Researcher: A lysine on one strand of the target stands out, met by aspartates from an antibody Fv. The target is NAD(P)H-dependent oxidoreductase subunit E from a Bacillota bacterium, possibly just one domain.

Target: MAILMVSVCAGTSCHLLGNQAIVDVLENMPPSLQKQVKFGYTSCLGDCGEGPCVTIGDKVLKHASPERVLDMIKEELAAKK

Starting Fv: VH: EVQLVESGGGLVQPGGSLRLSCAASGFTFSSYDMHWVRQAPGKGLEWVGWIKPKLRVTDYADSVKGRFTISADTSKNTAYLQMNSLRAEDTAVYYCARFDEALDYWGQGTLVTVSS VL: DIQMTQSPSSLSASVGDRVTITCRASQDVNSRLAWYQQKPGKAPKLLIYSADSLESGVPSRFSGSGSGTDFTLTISSLQPEDFATYYCQQDLRFRDTFGQGTKVEIK

Predicted starting complex, target first:
């Protein structure tokens, strides 16, 4: 089973811009998606001014929102097939 | 042939600092996640942390978070573990390992002893 | 963090015995479970990845099974070189965690 890695920047600016909502979505994804996704916080990526920043696989998503993160996860998992 | 060689271990006082190196050869370094795992004398394996060199994404065990920093220099095919504010309980053999479906290659380990 | 609990902590066995070691995860880890062998003074060696996939160069007497929370490593006919400590590890969630180890000793 392919595992997609998702890292949420833990920087102070990303926190103030709402990174907790993104973590909440990741924690509450449907089980079928959760089993395919390894997620957690990572150290500051150095670009929190365009936050919240999230890495999804090898790509960086800036100005992230819960909806954009979930959409990109689904896209990346479909591309791995 | 894939090889990982740790170096930089030694005796250090509590509160001191030490930097470990993991020199890699025989594979495309930037394409693999690198892990640090330690083992205190007579004890089991303890995961310390990891880095994805391509994106510089890292994570750490709670026991070392805030004190240890993992980095990588892809031009030198080398991962690093910077250890600060060392404590006696950090005494261990430190291994680096490559991740490919699991930790498929390990170095020989380097011993860090934290003692007065 | 996901807790990994191995059973038993140690066992004694004779050459030729069938040995079974279990690993239980505190949360569903799907099939993201690896098994490692470690001999004294040596680095760990990967045996099984993805719960049941045999690493290249590992003897076929080693096998892994399970998914979700309950996993098993089996050695079908124990050989002298198999006396070692065995560790499981999950790698589904951040903070890739190891079990506490199972020492396999000569009876």
């Amino acid at each position: 089973m392919a595992i997609l890695m998702v890292s949420v920047c833990a920087g102070t600016s990303c926190h103030l811009l709402g990174n907790q909502a993104i973590v909440d979505v990741l924690e509450n994804m449907p089980p079928s998606l959760q089993k395919q996704v390894k997620f957690g916080y990572t150290s500051c990526l150095g670009d929190c001014g365009e936050g919240p920043c999230v890495t999804i696989g090898d790509k960086v998503l800036k100005h992230a929102s819960p909806e954009r993160v979930l959409d990109m996860i689904k896209e990346e998992l479909a591309a791995k097939k | 042939e894939v090889q990982l060689v740790e170096s930089g271990g030694g005796l250090v006082q509590p509160g001191g600092s030490l930097r470990l190196s993991c020199a890699a050869s025989g594979f495309t370094f930037s394409s693999y996640d690198m892990h640090w795992v330690r083992q205190a004398p007579g004890k089991g394996l303890e995961w310390v942390g990891w880095i994805k060199p391509k994106l510089r994404v890292t994570d750490y065990a709670d026991s070392v978070k805030g004190r240890f920093t993992i980095s990588a220099d892809t031009s030198k095919n080398t991962a690093y573990l910077q250890m600060n504010s060392l404590r006696a309980e950090d005494t261990a053999v430190y291994y680096c390992a490559r991740f490919d479906e699991a930790l498929d290659y390990w170095g020989q380990g380097t011993l860090v002893t934290v003692s007065s | 963090d996901i807790q990994m609990t191995q059973s038993p902590s140690s066992l004694s066995a004779s050459v030729g015995d069938r040995v079974t070691i279990t690993c239980r995860a505190s949360q569903d880890v799907n099939s993201r479970l690896a098994w490692y062998q470690q001999k004294p003074g040596k680095a760990p060696k990967l045996l099984i990845y993805s719960a049941d996939s045999l690493e290249s160069g590992v003897p076929s007497r080693f096998s892994g099974s399970g998914s979700g929370t309950d996993f098993t490593l089996t050695i079908s006919s124990l050989q002298p070189e198999d006396f070692a400590t065995y560790y499981c590890q999950q790698d589904l969630r951040f903070r890739d965690t190891f079990g506490q180890g199972t020492k396999v000793e000569i009876k």

Modeller: Every structure and binding effect here is predicted, and none is measured. Numbering is sequential along each chain. Binder residues are marked heavy or light, and the rest are the target's. Each round is compared with the reference, the best design so far.

Researcher: What does light R93D do? The arginine rests against target F39.

Modeller: Predicted affinity falls, and no reliable pose emerges. Aspartate may be too short to cover F39, and it reverses the charge.

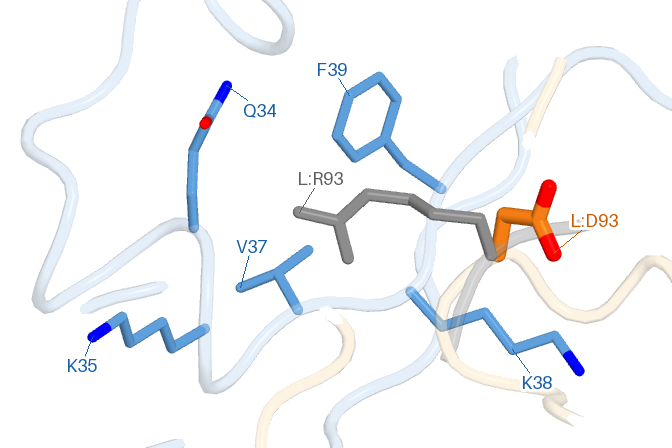
Light R93D overlaid on the earlier pose near target K38 and F39, with the old side chain gray, the new orange and target residues blue. Dashes in these pictures mark polar contacts in a single prediction; some don't hold up in repeat predictions, and the text doesn't count them.

Researcher: And heavy L55S, where the leucine lies against target T55 and D58?

Modeller: It is predicted to bind more weakly. Its placement is uncertain, but a small polar serine probably cannot replace leucine's packing.

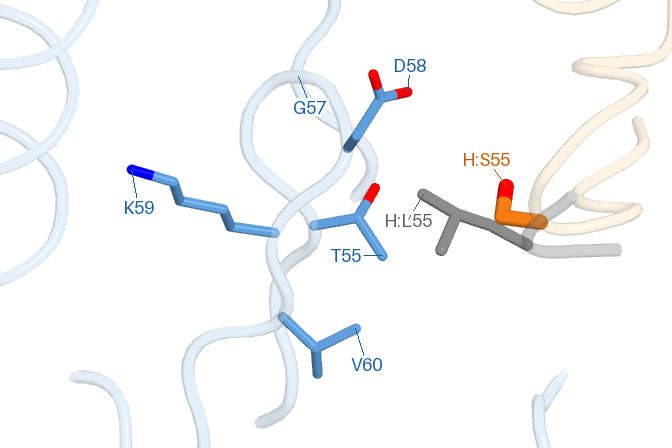
Heavy L55S beside target T55, D58 and V60.

Researcher: Heavy F99 has no steady target contact. What about F99Y?

Modeller: Predicted affinity rises, making this the reference. The tyrosine only grazes target M5, so the contacts hardly explain the gain.

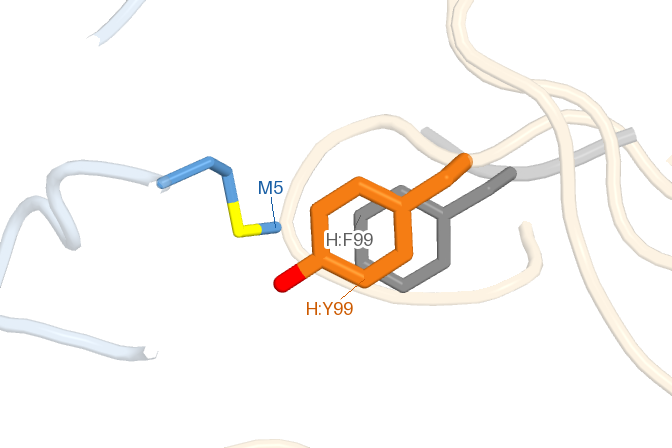
Heavy F99Y beside target M5.

Researcher: Light D91 has a backbone hydrogen bond with target K38. How does D91P fare?

Modeller: It is predicted to bind far more weakly, with no dependable pose. Proline removes an acid near the lysine and may also distort the loop.

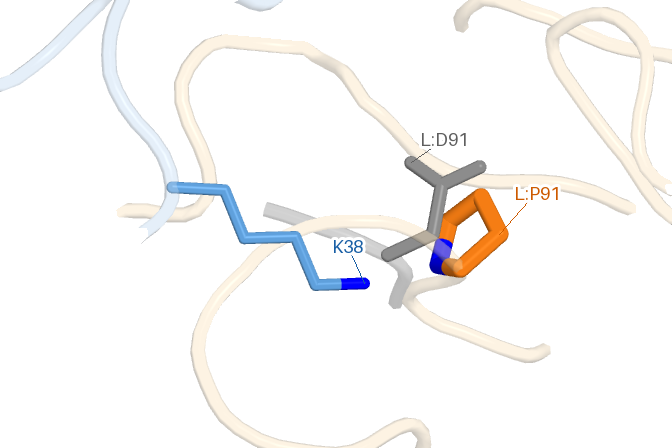
Light D91P overlaid on the earlier pose at target K38.

Researcher: Heavy T58 hydrogen-bonds through its backbone to target T42. What follows from T58D?

Modeller: Predicted affinity is about level, so threonine stays. Aspartate keeps that bond and adds others to target S43, while heavy E101 reaches M1 and light R93 pairs with E27. The cost of taking a charge out of water may offset these additions.

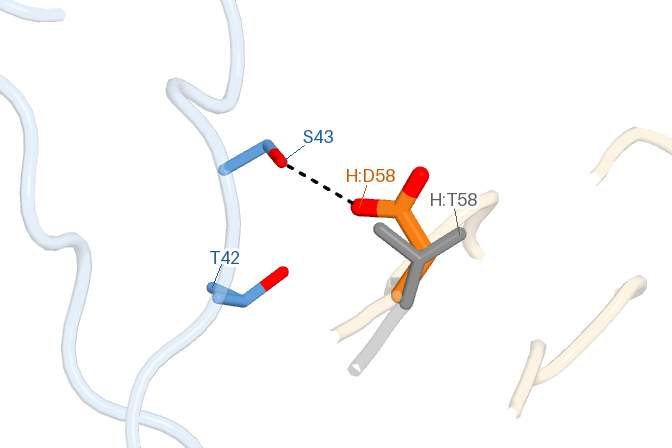
Heavy T58D beside target T42 and S43.

Researcher: What about heavy D33Y/Y99F? Both old residues just brush target M5.

Modeller: The pair is predicted to bind more weakly and lacks a trustworthy pose. Undoing the earlier tyrosine gain probably contributes, but this round does not separate the changes.

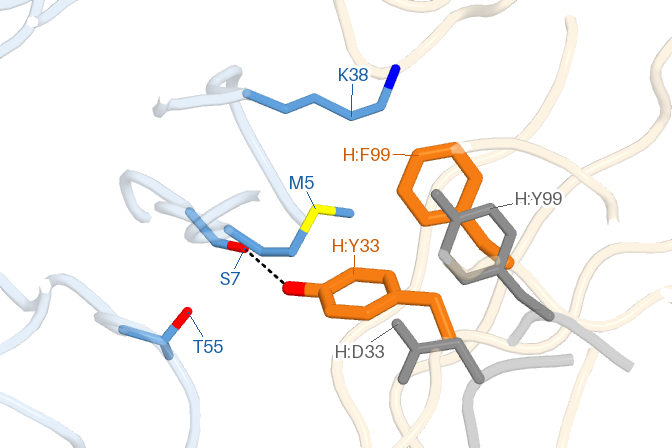
Heavy D33Y/Y99F near target M5, S7 and K38.

Researcher: And light D91K, at the aspartate bonded to target K38?

Modeller: Predicted affinity falls steeply. The pose is unresolved, though placing a positive charge beside the target's lysine plausibly turns attraction into repulsion.

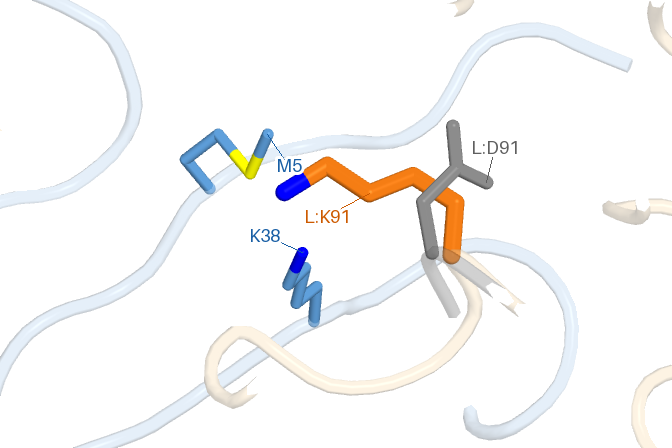
Light D91K overlaid on the earlier pose near target M5 and K38.

Researcher: Take heavy L55I/light D96N. The leucine touches target T55 and D58, and the aspartate forms a salt bridge with K38.

Modeller: Together they are predicted to bind more weakly, without a clear pose. Neutral asparagine cannot keep the salt bridge, and isoleucine's branching may fit less well. Either could be responsible.

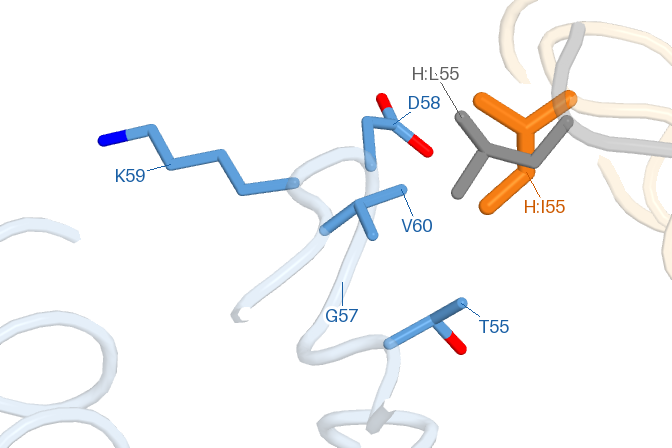
Heavy L55I beside target T55, D58 and V60.

Researcher: What of heavy V57H/light D91W? The valine sits against target T42 and T55, and the aspartate bonds to K38.

Modeller: Predicted affinity falls sharply, and the geometry is uncertain. Both replacements are bulkier, so crowding is possible at either site. Still, every variant replacing light D91 does much worse, suggesting that a small acid suits K38.

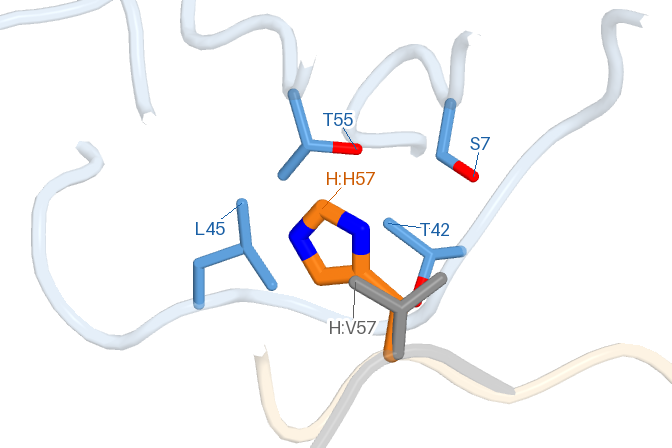
Heavy V57H overlaid on the earlier pose near target T42, L45 and T55.

Researcher: In the current reference, light R93 hydrogen-bonds to the backbone of target Q34 and V37. What does R93K do?

Modeller: It is predicted to bind more tightly and is carried forward. Lysine forms a salt bridge with target E27 and lies along F39. Light L92 gains packing and a backbone bond with F39, and heavy Y99 settles against M5. A flexible positive side chain seems to suit this spot near E27, which would also explain aspartate's result.

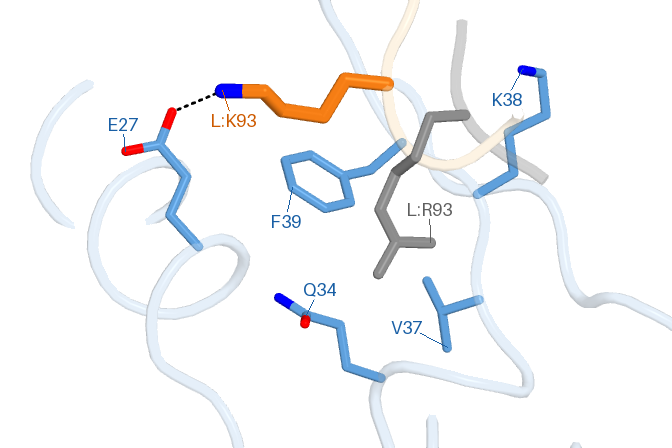
Light R93K among target E27, Q34, V37 and F39.

Researcher: And light S31D/L33V, where neither old residue steadily touches the target?

Modeller: Predicted affinity rises, and both changes enter the reference. Light D31 meets target K35, while light V33 makes no steady contact. Light R32 gains a bond to the V37 backbone, though light F94 loses its packing with F39. An acid near K35 may help, but so might a loop adjustment from the valine.

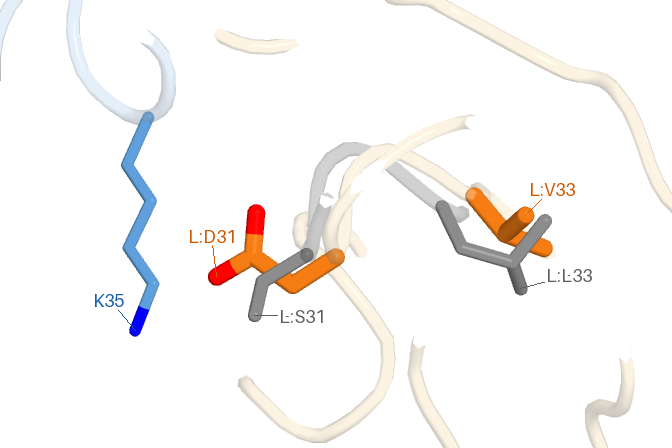
Light S31D/L33V with target K35.

Researcher: Heavy W50 presses against target M5. How does W50Y compare?

Modeller: It is predicted to bind much more weakly. Tyrosine hydrogen-bonds to target S7 but gives up M5. Packing also disappears between heavy K52 and G57, and between light L92 and F39. Tryptophan's broad ring probably covers the methionine in a way a polar bond cannot replace.

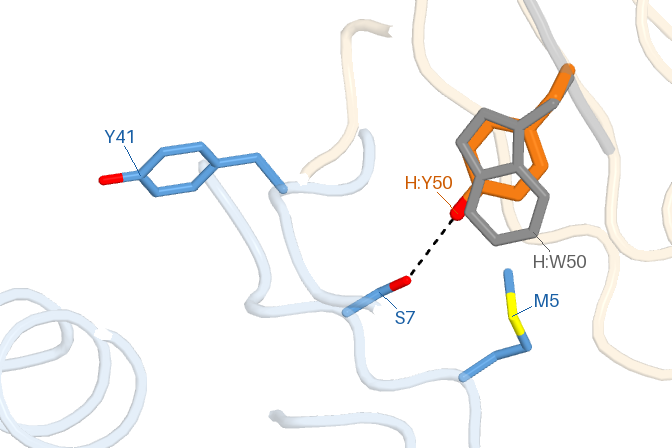
Heavy W50Y near target M5, S7 and Y41.

Researcher: What about heavy T58H, at the backbone link to target T42?

Modeller: Predicted affinity is essentially unchanged, and the reference stands. Histidine keeps the link and adds backbone bonding with target S43, while heavy K52 loses G57. As with aspartate, the main chain appears to matter more than the side chain.

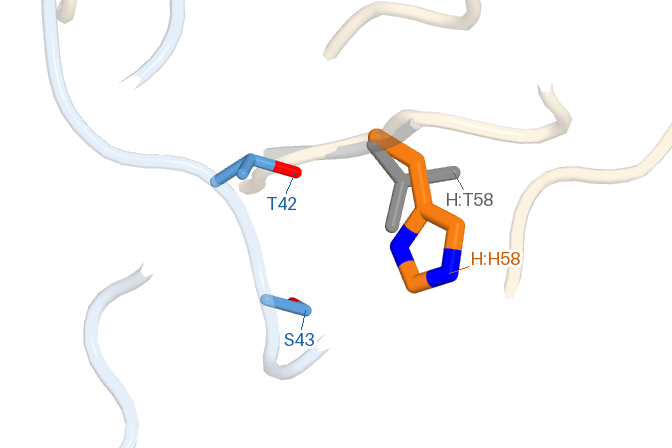
Heavy T58H beside target T42 and S43.

Researcher: Light F94 contacts target M5, K38 and G40, and pairs backbones with F39. What happens with F94I?

Modeller: The variant is predicted to bind more tightly and becomes the reference. Isoleucine retains those contacts and adds packing against F39. Light N30 now engages Q34 and K35, and light D31 trades its packing with K35 for a salt bridge. A beta-branched side chain may favor the extended backbone that pairs with this target strand.

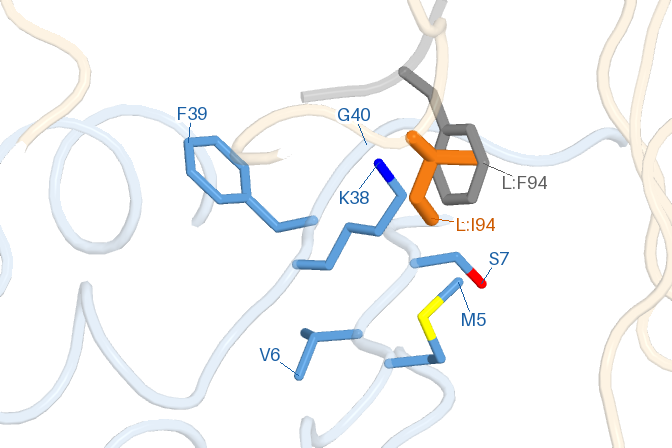
Light F94I among target M5, K38, F39 and G40.

Researcher: Light L92 also pairs backbones with target F39 and leans on it. And L92F?

Modeller: Predicted affinity falls. Phenylalanine keeps those contacts and reaches target Q34, and nearby residues gain packing. However, light N30 and light D31 lose their polar bonds to K35, and light R32 loses its bond to the Q34 backbone. The larger ring probably displaces that network.

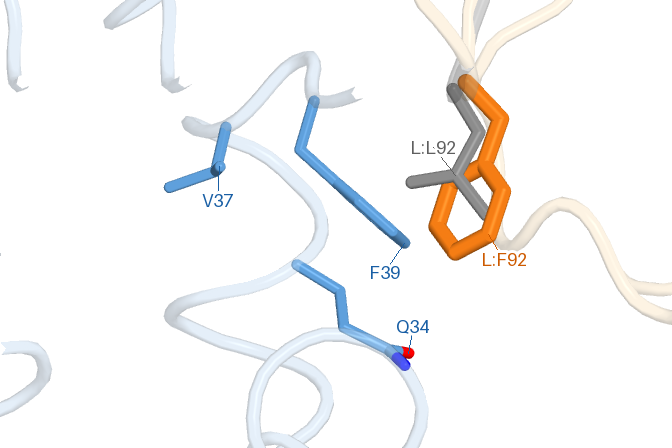
Light L92F near target Q34, V37 and F39.

Researcher: What does light R32D do? The arginine lies against target I3 and K35 and bonds to the backbone of Q34 and V37.

Modeller: It is predicted to bind far more weakly, with no credible pose. Aspartate lacks arginine's reach and cannot donate side-chain hydrogen bonds to backbone carbonyls, which likely explains the loss.

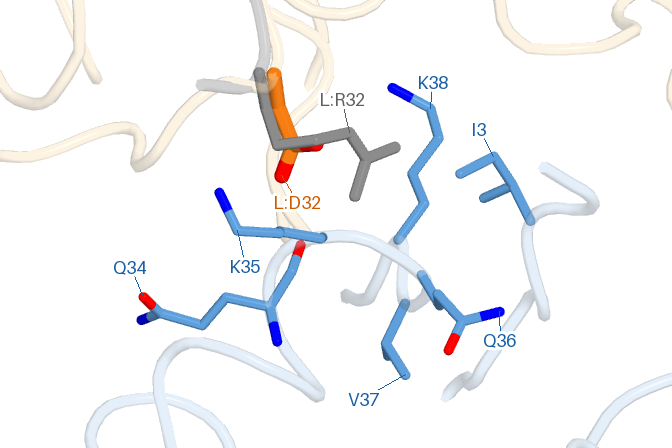
Light R32D overlaid on the earlier pose near target I3, Q34, K35 and V37.

Researcher: Which design is best overall?

Modeller: The one carrying heavy F99Y and light S31D/L33V/R93K/F94I. It is predicted to bind far more tightly than the start, and its interface is modelled with confidence.

Final Fv: VH: EVQLVESGGGLVQPGGSLRLSCAASGFTFSSYDMHWVRQAPGKGLEWVGWIKPKLRVTDYADSVKGRFTISADTSKNTAYLQMNSLRAEDTAVYYCARYDEALDYWGQGTLVTVSS VL: DIQMTQSPSSLSASVGDRVTITCRASQDVNDRVAWYQQKPGKAPKLLIYSADSLESGVPSRFSGSGSGTDFTLTISSLQPEDFATYYCQQDLKIRDTFGQGTKVEIK

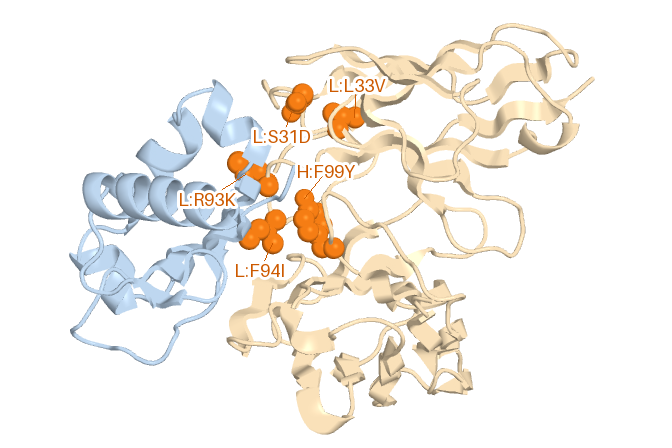
The whole final complex, with the target pale blue, the binder pale orange and side chains that differ from the start as orange spheres.

Researcher: So what does this target want from a binder?

Modeller: The predictions favor acids at light 91 and 96 around target K38, and nonpolar cover for M5 from heavy W50, heavy Y99 and light I94. Along target F39, they favor aliphatic side chains at light 92 and 94, whose backbones pair with the strand. Nearby, light R32 supplies long hydrogen-bond donors to the target backbone.

Around that core, they favor complementary charges: light K93 with E27, light D31 with K35, and heavy K52 and K54 with D58. Heavy L55 provides leucine packing against T55, D58 and V60, while heavy 58 tolerates the replacements tried.

They argue against removing the acids near K38, making light 32 or 93 acidic, shrinking heavy 50 or 55, or putting phenylalanine at light 92. Added contacts alone do not ensure higher predicted affinity.